# Antibody Fv mutants modeled against an ACT domain-containing protein

The target is an ACT domain-containing protein from Parapontixanthobacter aurantiacus.

Target sequence: MIAEMAPVLSRTHYVFAETKDDRLLTRAFDQAFAVIREDEATTLVLPIVGAGKLGIDTKELVEFARIILSVHSDLEGVGLTAAVSTELARCGIACNVIAASRHDHIFVPACAAEEAVERLEQLAKDWGRD

Starting Fv, numbered sequentially along each chain: VH: QVQLVQSGAEVKKPGASVKVSCKASGYNFTGFQMHWVRQAPGQGLEWMGYIKPFSGKAEYNQKFKDRVTMTRDTSTSTVYMELSSLRSEDTAVYYCARLARSEGGFDYWGQGTLVTVSS VL: DVVMTQSPLSLPVTLGQPASISCRSSQSVVDSEGNTFLHWFQQRPGQSPRRLIYKVSNRDSGVPDRFSGSGSGTDFTLKISRVEAEDVGVYYCSQDVNYRATFGGGTKVEIK

Here is the predicted structure of the unmutated complex.
Amino acid sequence: MIAEMAPVLSRTHYVFAETKDDRLLTRAFDQAFAVIREDEATTLVLPIVGAGKLGIDTKELVEFARIILSVHSDLEGVGLTAAVSTELARCGIACNVIAASRHDHIFVPACAAEEAVERLEQLAKDWGRD
Amino acid sequence: QVQLVQSGAEVKKPGASVKVSCKASGYNFTGFQMHWVRQAPGQGLEWMGYIKPFSGKAEYNQKFKDRVTMTRDTSTSTVYMELSSLRSEDTAVYYCARLARSEGGFDYWGQGTLVTVSS
Amino acid sequence: DVVMTQSPLSLPVTLGQPASISCRSSQSVVDSEGNTFLHWFQQRPGQSPRRLIYKVSNRDSGVPDRFSGSGSGTDFTLKISRVEAEDVGVYYCSQDVNYRATFGGGTKVEIK
């Protein structure tokens, strides 16, 4: 699984914005990559262009890139998320993971995206050589 | 402020090689792909390939794949393009250009390096 | 291999009049997420190219609003609403949807 993860860098950049505004949530729904409801507010993972069109001030928000692990996700599996997160942590790269039914999605700061994807590519190669 | 500063003009004989440098400053060098684009006199723009500066991995236009090599030195934030087995039709201005990440397109260009191949 | 075809090749324009440049791609320049990686560059005489517009219609910083881009599918247009003397040069469309860029043949804009 780790050797076969085949990371792909999305060319879309994202922000993690939060809101309590139900009208904004309705307007954002079709654009949102993810909607995460918390007790305090709802988090919207949005393409940064889409957030701007919705009137969200993105100036203070971290801009993220998304790396897609092309290997089919196994929500009951073990080890893949840990290996990815450990490698990026070792490199000093912030990592936010959204595990979906088909793929894991790794969000890293946009400025670190090229390094992150290449570190994961190397991880996959090294792992396959056991 | 982002800058891409290229090495100076070169005159070469057919069959020789040329190595053009492009020094980047004002941004995180390993965070962007660096592309090379050339322009023969009076002609349009021709893409040659790119290098990923973090890993040193490169992709080339098929037209040049047997003659072009792109490398980088992360300690000096410099990319290099070497073109071998030069022909008169390789006379051109050679540009390095940074690929913008999510925007796409080349948001910063070097000043260009004229390479003249003459017998 | 995405071929970019521009028309016209040469575009003489009277100062203050509009100019329109067409670009057609041989295949889609849209990625799997709906990003359209079609860009416009300006090259003034003796200068390096400069990106004017990225992703169809987004003007770069410092580009006058008389420049606009539009289009969809495989057909794209750059418009200059009122040509000024400083707009003389060659304009290129370009795509880089898979990082392997290709350029149109260029359109020379000149004042007649």

All structures and effects here come from computational prediction, and none is measured in a laboratory.

(1) The first mutant carries VH R101I in CDR-H3, where the arginine rests against target H13 and hydrogen-bonds to the backbone of target A110. As modeled, the replacement appears to enhance binding, and this mutant becomes the working design. The isoleucine gives up those contacts, lies against target R11 and hydrogen-bonds to it through its main chain, while VH S102 gains a bond to the backbone of the same residue. Removing the long, charged side chain probably lets the loop settle against target R11.

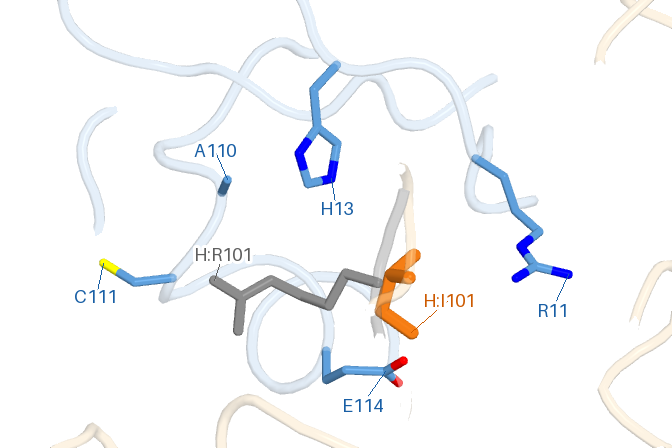
VH R101I near target R11, H13 and A110, with the old side chain in gray, the new one in orange and target residues in blue. Dashes in these pictures mark polar contacts in a single prediction; the text counts only contacts that most of the models share.

(2) VH I101A shortens the isoleucine that now lies against target R11. The predicted grip on the target neither tightens nor loosens appreciably, and the working design keeps isoleucine. Alanine loses the packing but retains the main-chain hydrogen bond. This suggests that the earlier gain owes more to the removal of arginine and the placement of the backbone than to the bulk of isoleucine.

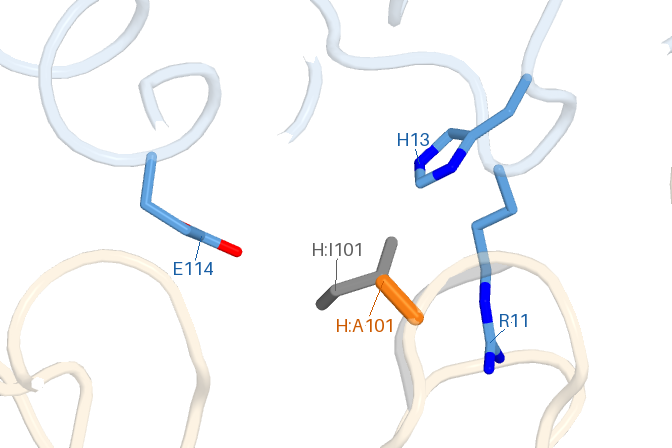
VH I101A with target R11, H13 and E114.

(3) VH A58T changes a CDR-H2 residue that has no lasting contact with the target. The mutant shows a predicted affinity gain and becomes the working design. Threonine does not engage the target either, but contacts appear in CDR-H1: VH T30 packs against target E115, and VH T30 and G31 form backbone-to-backbone hydrogen bonds with target E115 and E114, respectively. The effect is probably indirect, through a change in how the VH loops sit on this target helix.

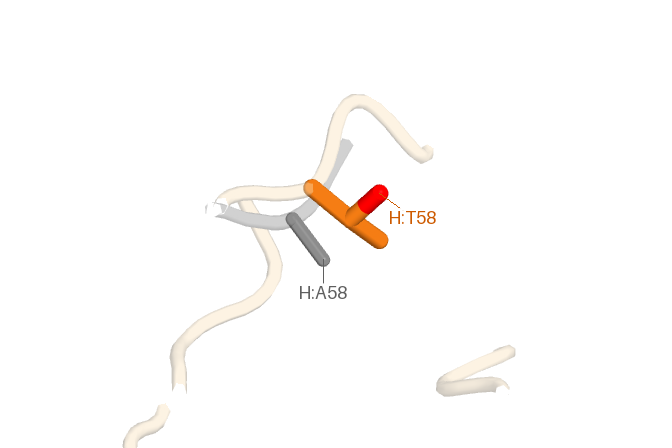
VH A58T, with no target residue near enough to be shown.

(4) VL F37Y adds a hydroxyl to the CDR-L1 ring that leans on target R11. The model suggests that this hinders recognition of the target, so phenylalanine stays. Tyrosine still meets target R11, and VH S55 and K57 gain contacts with target E118, but VH T30 loses its hold on target E115. The polar group may fit poorly here and shift the Fv at the expense of CDR-H1.

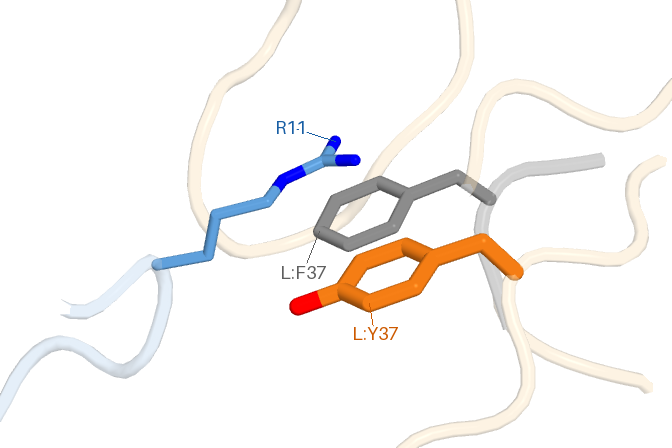
VL F37Y beside target R11.

(5) VL V97A trims a CDR-L3 residue whose main chain hydrogen-bonds to target R11. In the model, this appears to leave binding essentially unaffected, and the working design is unchanged. Alanine makes the same bond, as expected for a contact that does not involve the side chain.

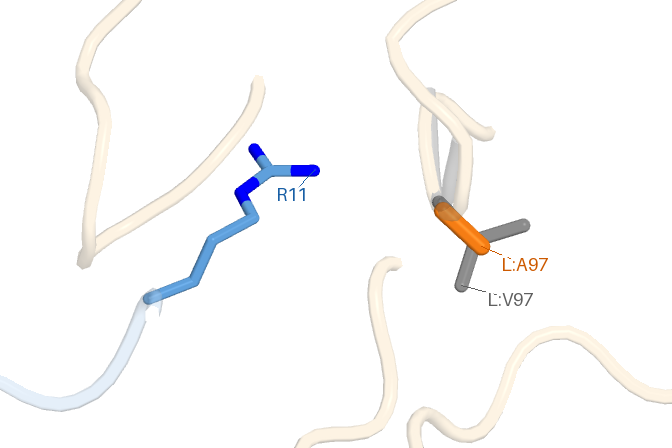
VL V97A beside target R11.

(6) VL F37E puts an acidic side chain in place of the ring that packs against target R11. The predicted grip loosens sharply, and the replacement is dropped. Glutamate stays against target R11 and forms a salt bridge with it, yet VH T30 again lets go of target E115 as CDR-H2 gains contacts with target E118. Together with the tyrosine result, this suggests that a nonpolar ring here helps seat the Fv in a way that a charge pair cannot.

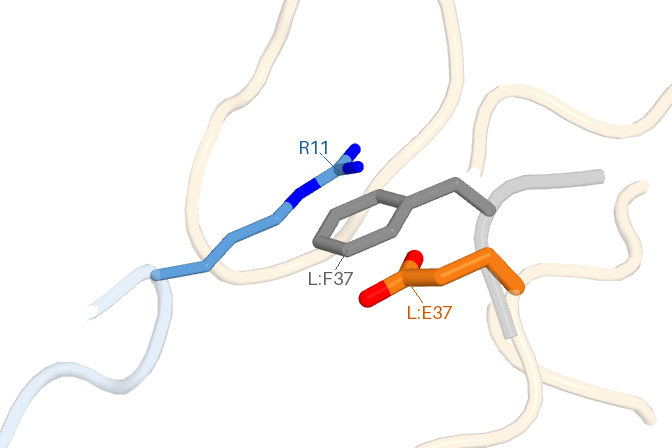
VL F37E beside target R11.

(7) VH N28R replaces a CDR-H1 asparagine that hydrogen-bonds to the backbone of target C111. The result is a gain in predicted affinity, and the replacement joins VH A58T/R101I in the working design. Arginine trades that bond for packing against target I93 and A112 and a salt bridge with target E115. Its long aliphatic stem and positive tip probably suit a spot where nonpolar residues border an acidic helix.

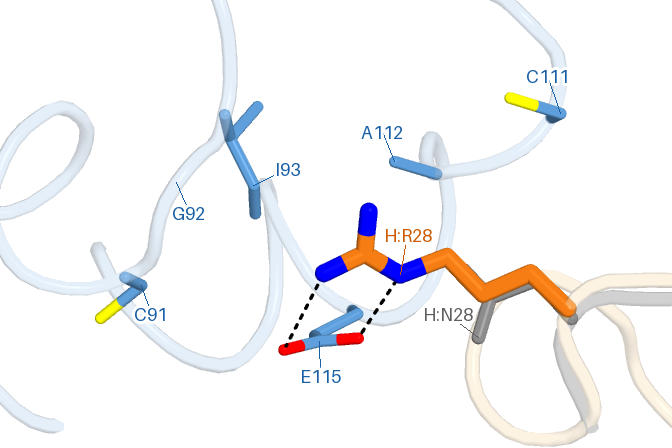
VH N28R with target I93, C111, A112 and E115.

(8) VH S102A removes the hydroxyl from a CDR-H3 serine that sits against target H13 and hydrogen-bonds to the backbone of target R11 and H13. The model suggests little effect on recognition, and serine is retained. Alanine keeps the packing without the hydrogen bonds, so those bonds seem to contribute little overall.

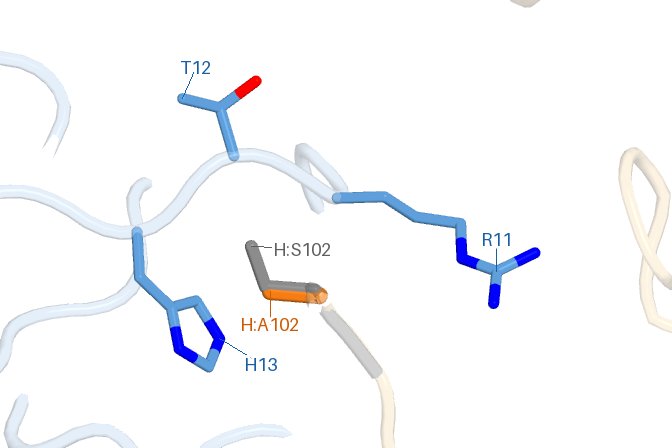
VH S102A with target R11, T12 and H13.

(9) VH F54I replaces the CDR-H2 ring that lies across target E115, E118 and R119. This appears to impair modeled binding and is not carried forward. Isoleucine touches the glutamates but no longer reaches target R119, and VH S55 loses its hydrogen bond to target E118. New salt bridges from VH K52 and K57 to target E114 and E118 do not make up the difference. A broad, flat ring probably covers this helix face better than a branched side chain.

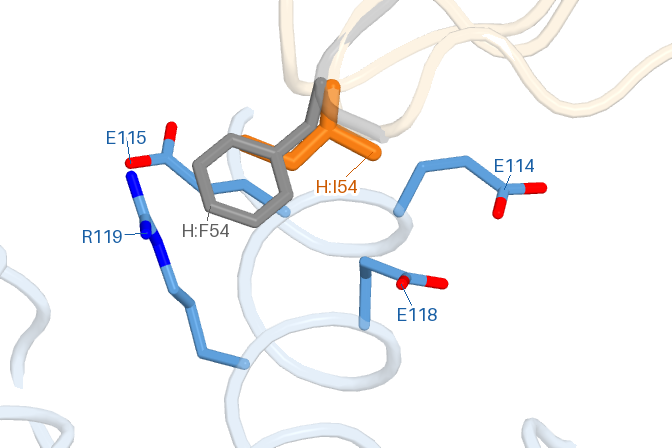
VH F54I with target E114, E115, E118 and R119.

(10) VH L99I moves the branch point of a CDR-H3 side chain that only grazes target R11. Predicted affinity is about level with that of the working design, which keeps leucine. Isoleucine makes an equally marginal contact, and VH I101 loses its packing against target E114 at no evident cost.

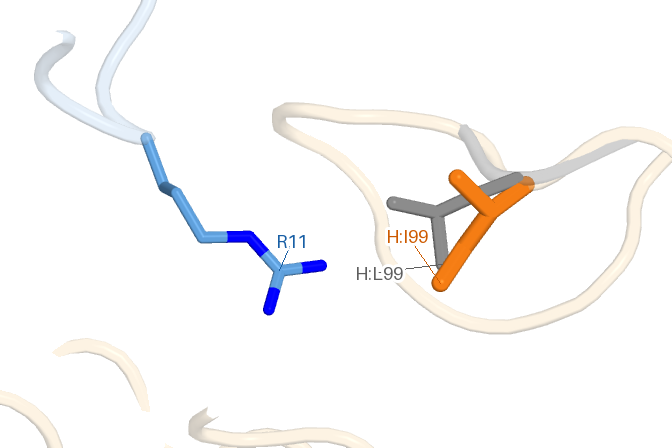
VH L99I near target R11.

(11) VH S102K places a long, positive side chain where serine contacts target H13 and the backbone of target R11. According to the model, this hinders recognition, so serine stays. Lysine still rests on target H13 and forms a salt bridge with target E63, but lacks the serine's hydrogen bonds. Because alanine also lacks them without penalty, the size or charge of lysine is the likelier cause.

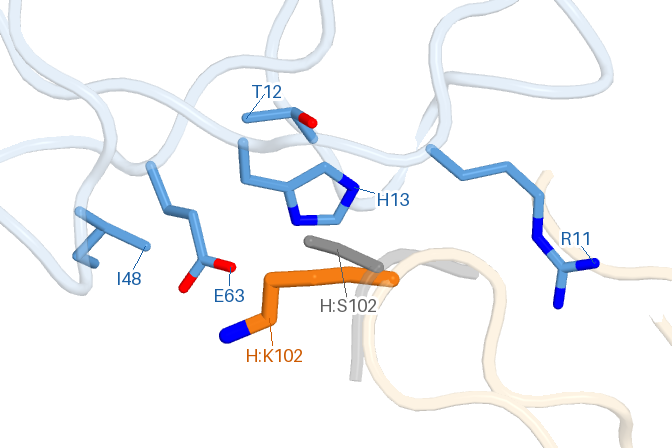
VH S102K with target R11, H13 and E63.

(12) VH F32Y adds a hydroxyl to the CDR-H1 ring that touches target C111. Modeled binding appears largely unaffected, and the working design keeps phenylalanine. Tyrosine makes the same contact, and its hydroxyl seems to be accommodated without finding a partner on the target.

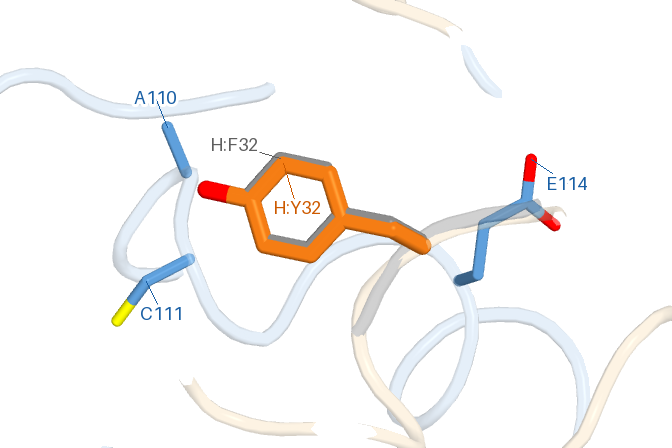
VH F32Y with target A110, C111 and E114.

(13) VL D96G removes the side chain of a CDR-L3 aspartate that holds target R11 through a salt bridge and a main-chain hydrogen bond. The predicted grip stays about the same, and aspartate is retained. Glycine keeps only the main-chain bond, while VL E33 gains packing against target S10 and a hydrogen bond to the backbone of target R11. Either the salt bridge adds little or these new contacts offset its loss.

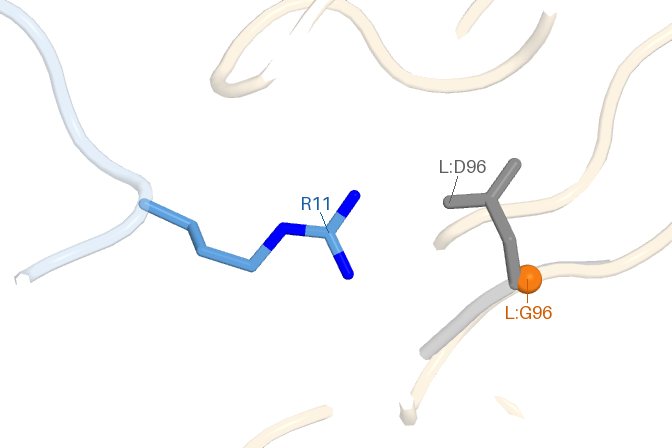
VL D96G beside target R11.

(14) VH F54R introduces a positive charge in place of the ring spanning target E115, E118 and R119. The mutant shows a predicted affinity loss and is set aside. Arginine packs only against target E118 and brings its charge close to target R119, although VH K52 gains a salt bridge with target E114. As with isoleucine, reduced coverage of the helix is a likely cause, and here repulsion may add to it.

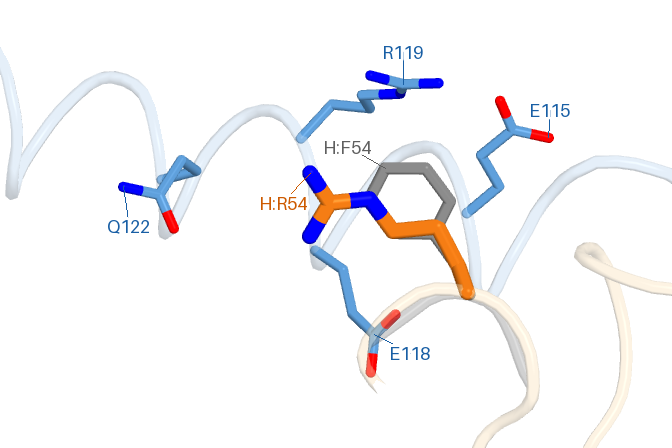
VH F54R with target E115, E118, R119 and Q122.

(15) VH G31A adds a methyl group to the CDR-H1 glycine whose backbone hydrogen-bonds to that of target E114. The model suggests that this severely hinders recognition, and glycine stays. Alanine touches target C111, but the backbone bond disappears, as do the contacts of VH T30 with target E115. Added CDR-H2 contacts with target E118 do not compensate. Glycine probably permits a close approach or a loop conformation that even a methyl group disrupts.

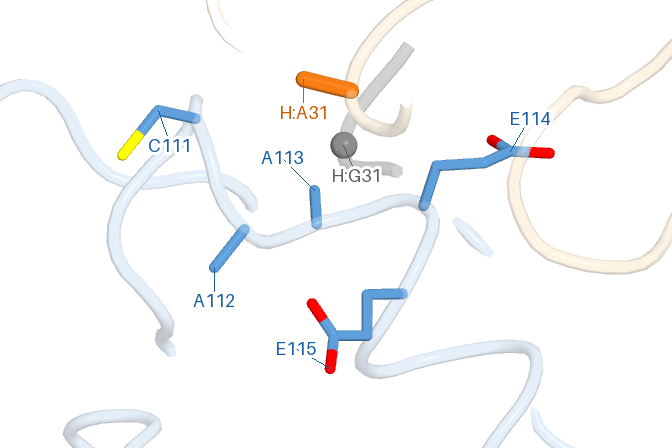
VH G31A with target C111, E114 and E115.

The best design overall is VH N28R/A58T/R101I with an unchanged VL. It is predicted to bind far better than the starting Fv, and its interface is modeled with confidence.

Final sequences: VH: QVQLVQSGAEVKKPGASVKVSCKASGYRFTGFQMHWVRQAPGQGLEWMGYIKPFSGKTEYNQKFKDRVTMTRDTSTSTVYMELSSLRSEDTAVYYCARLAISEGGFDYWGQGTLVTVSS VL: DVVMTQSPLSLPVTLGQPASISCRSSQSVVDSEGNTFLHWFQQRPGQSPRRLIYKVSNRDSGVPDRFSGSGSGTDFTLKISRVEAEDVGVYYCSQDVNYRATFGGGTKVEIK

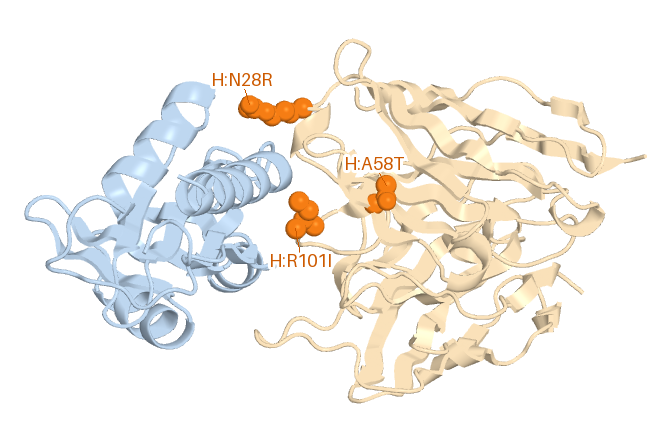
The final complex, with the target in pale blue, the Fv in pale orange and the side chains that differ from the start as orange spheres.

The predictions favor a binder that holds both the acidic target helix around E114 to E121 and the target loop around R11. At the helix, they favor arginine at VH 28 for packing and charge pairing, glycine at VH 31 for close backbone contact, and phenylalanine at VH 54 for broad coverage. Threonine at VH 58 appears to help indirectly. The contact between VH T30 and target E115 is worth preserving, since every mutant that loses it has weaker predicted binding. VH Q33, K52, S55 and K57 also meet this helix, but their side-chain requirements are untested.

At the target loop, the predictions favor phenylalanine at VL 37, a nonpolar residue such as isoleucine or alanine at VH 101, and a small residue at VH 102. Main-chain bonds from VH 101, VL 96 and VL 97 to target R11 persist when those side chains are individually shortened. VL E33, N35 and Y99 add further contacts and are likewise untested.

The changes to avoid are polar groups at VL 37, a side chain at VH 31, long positive residues at VH 101 or 102, and loss of the ring at VH 54. A new salt bridge alone is a poor guide against this target, because several mutants gain one and are still predicted to bind less well.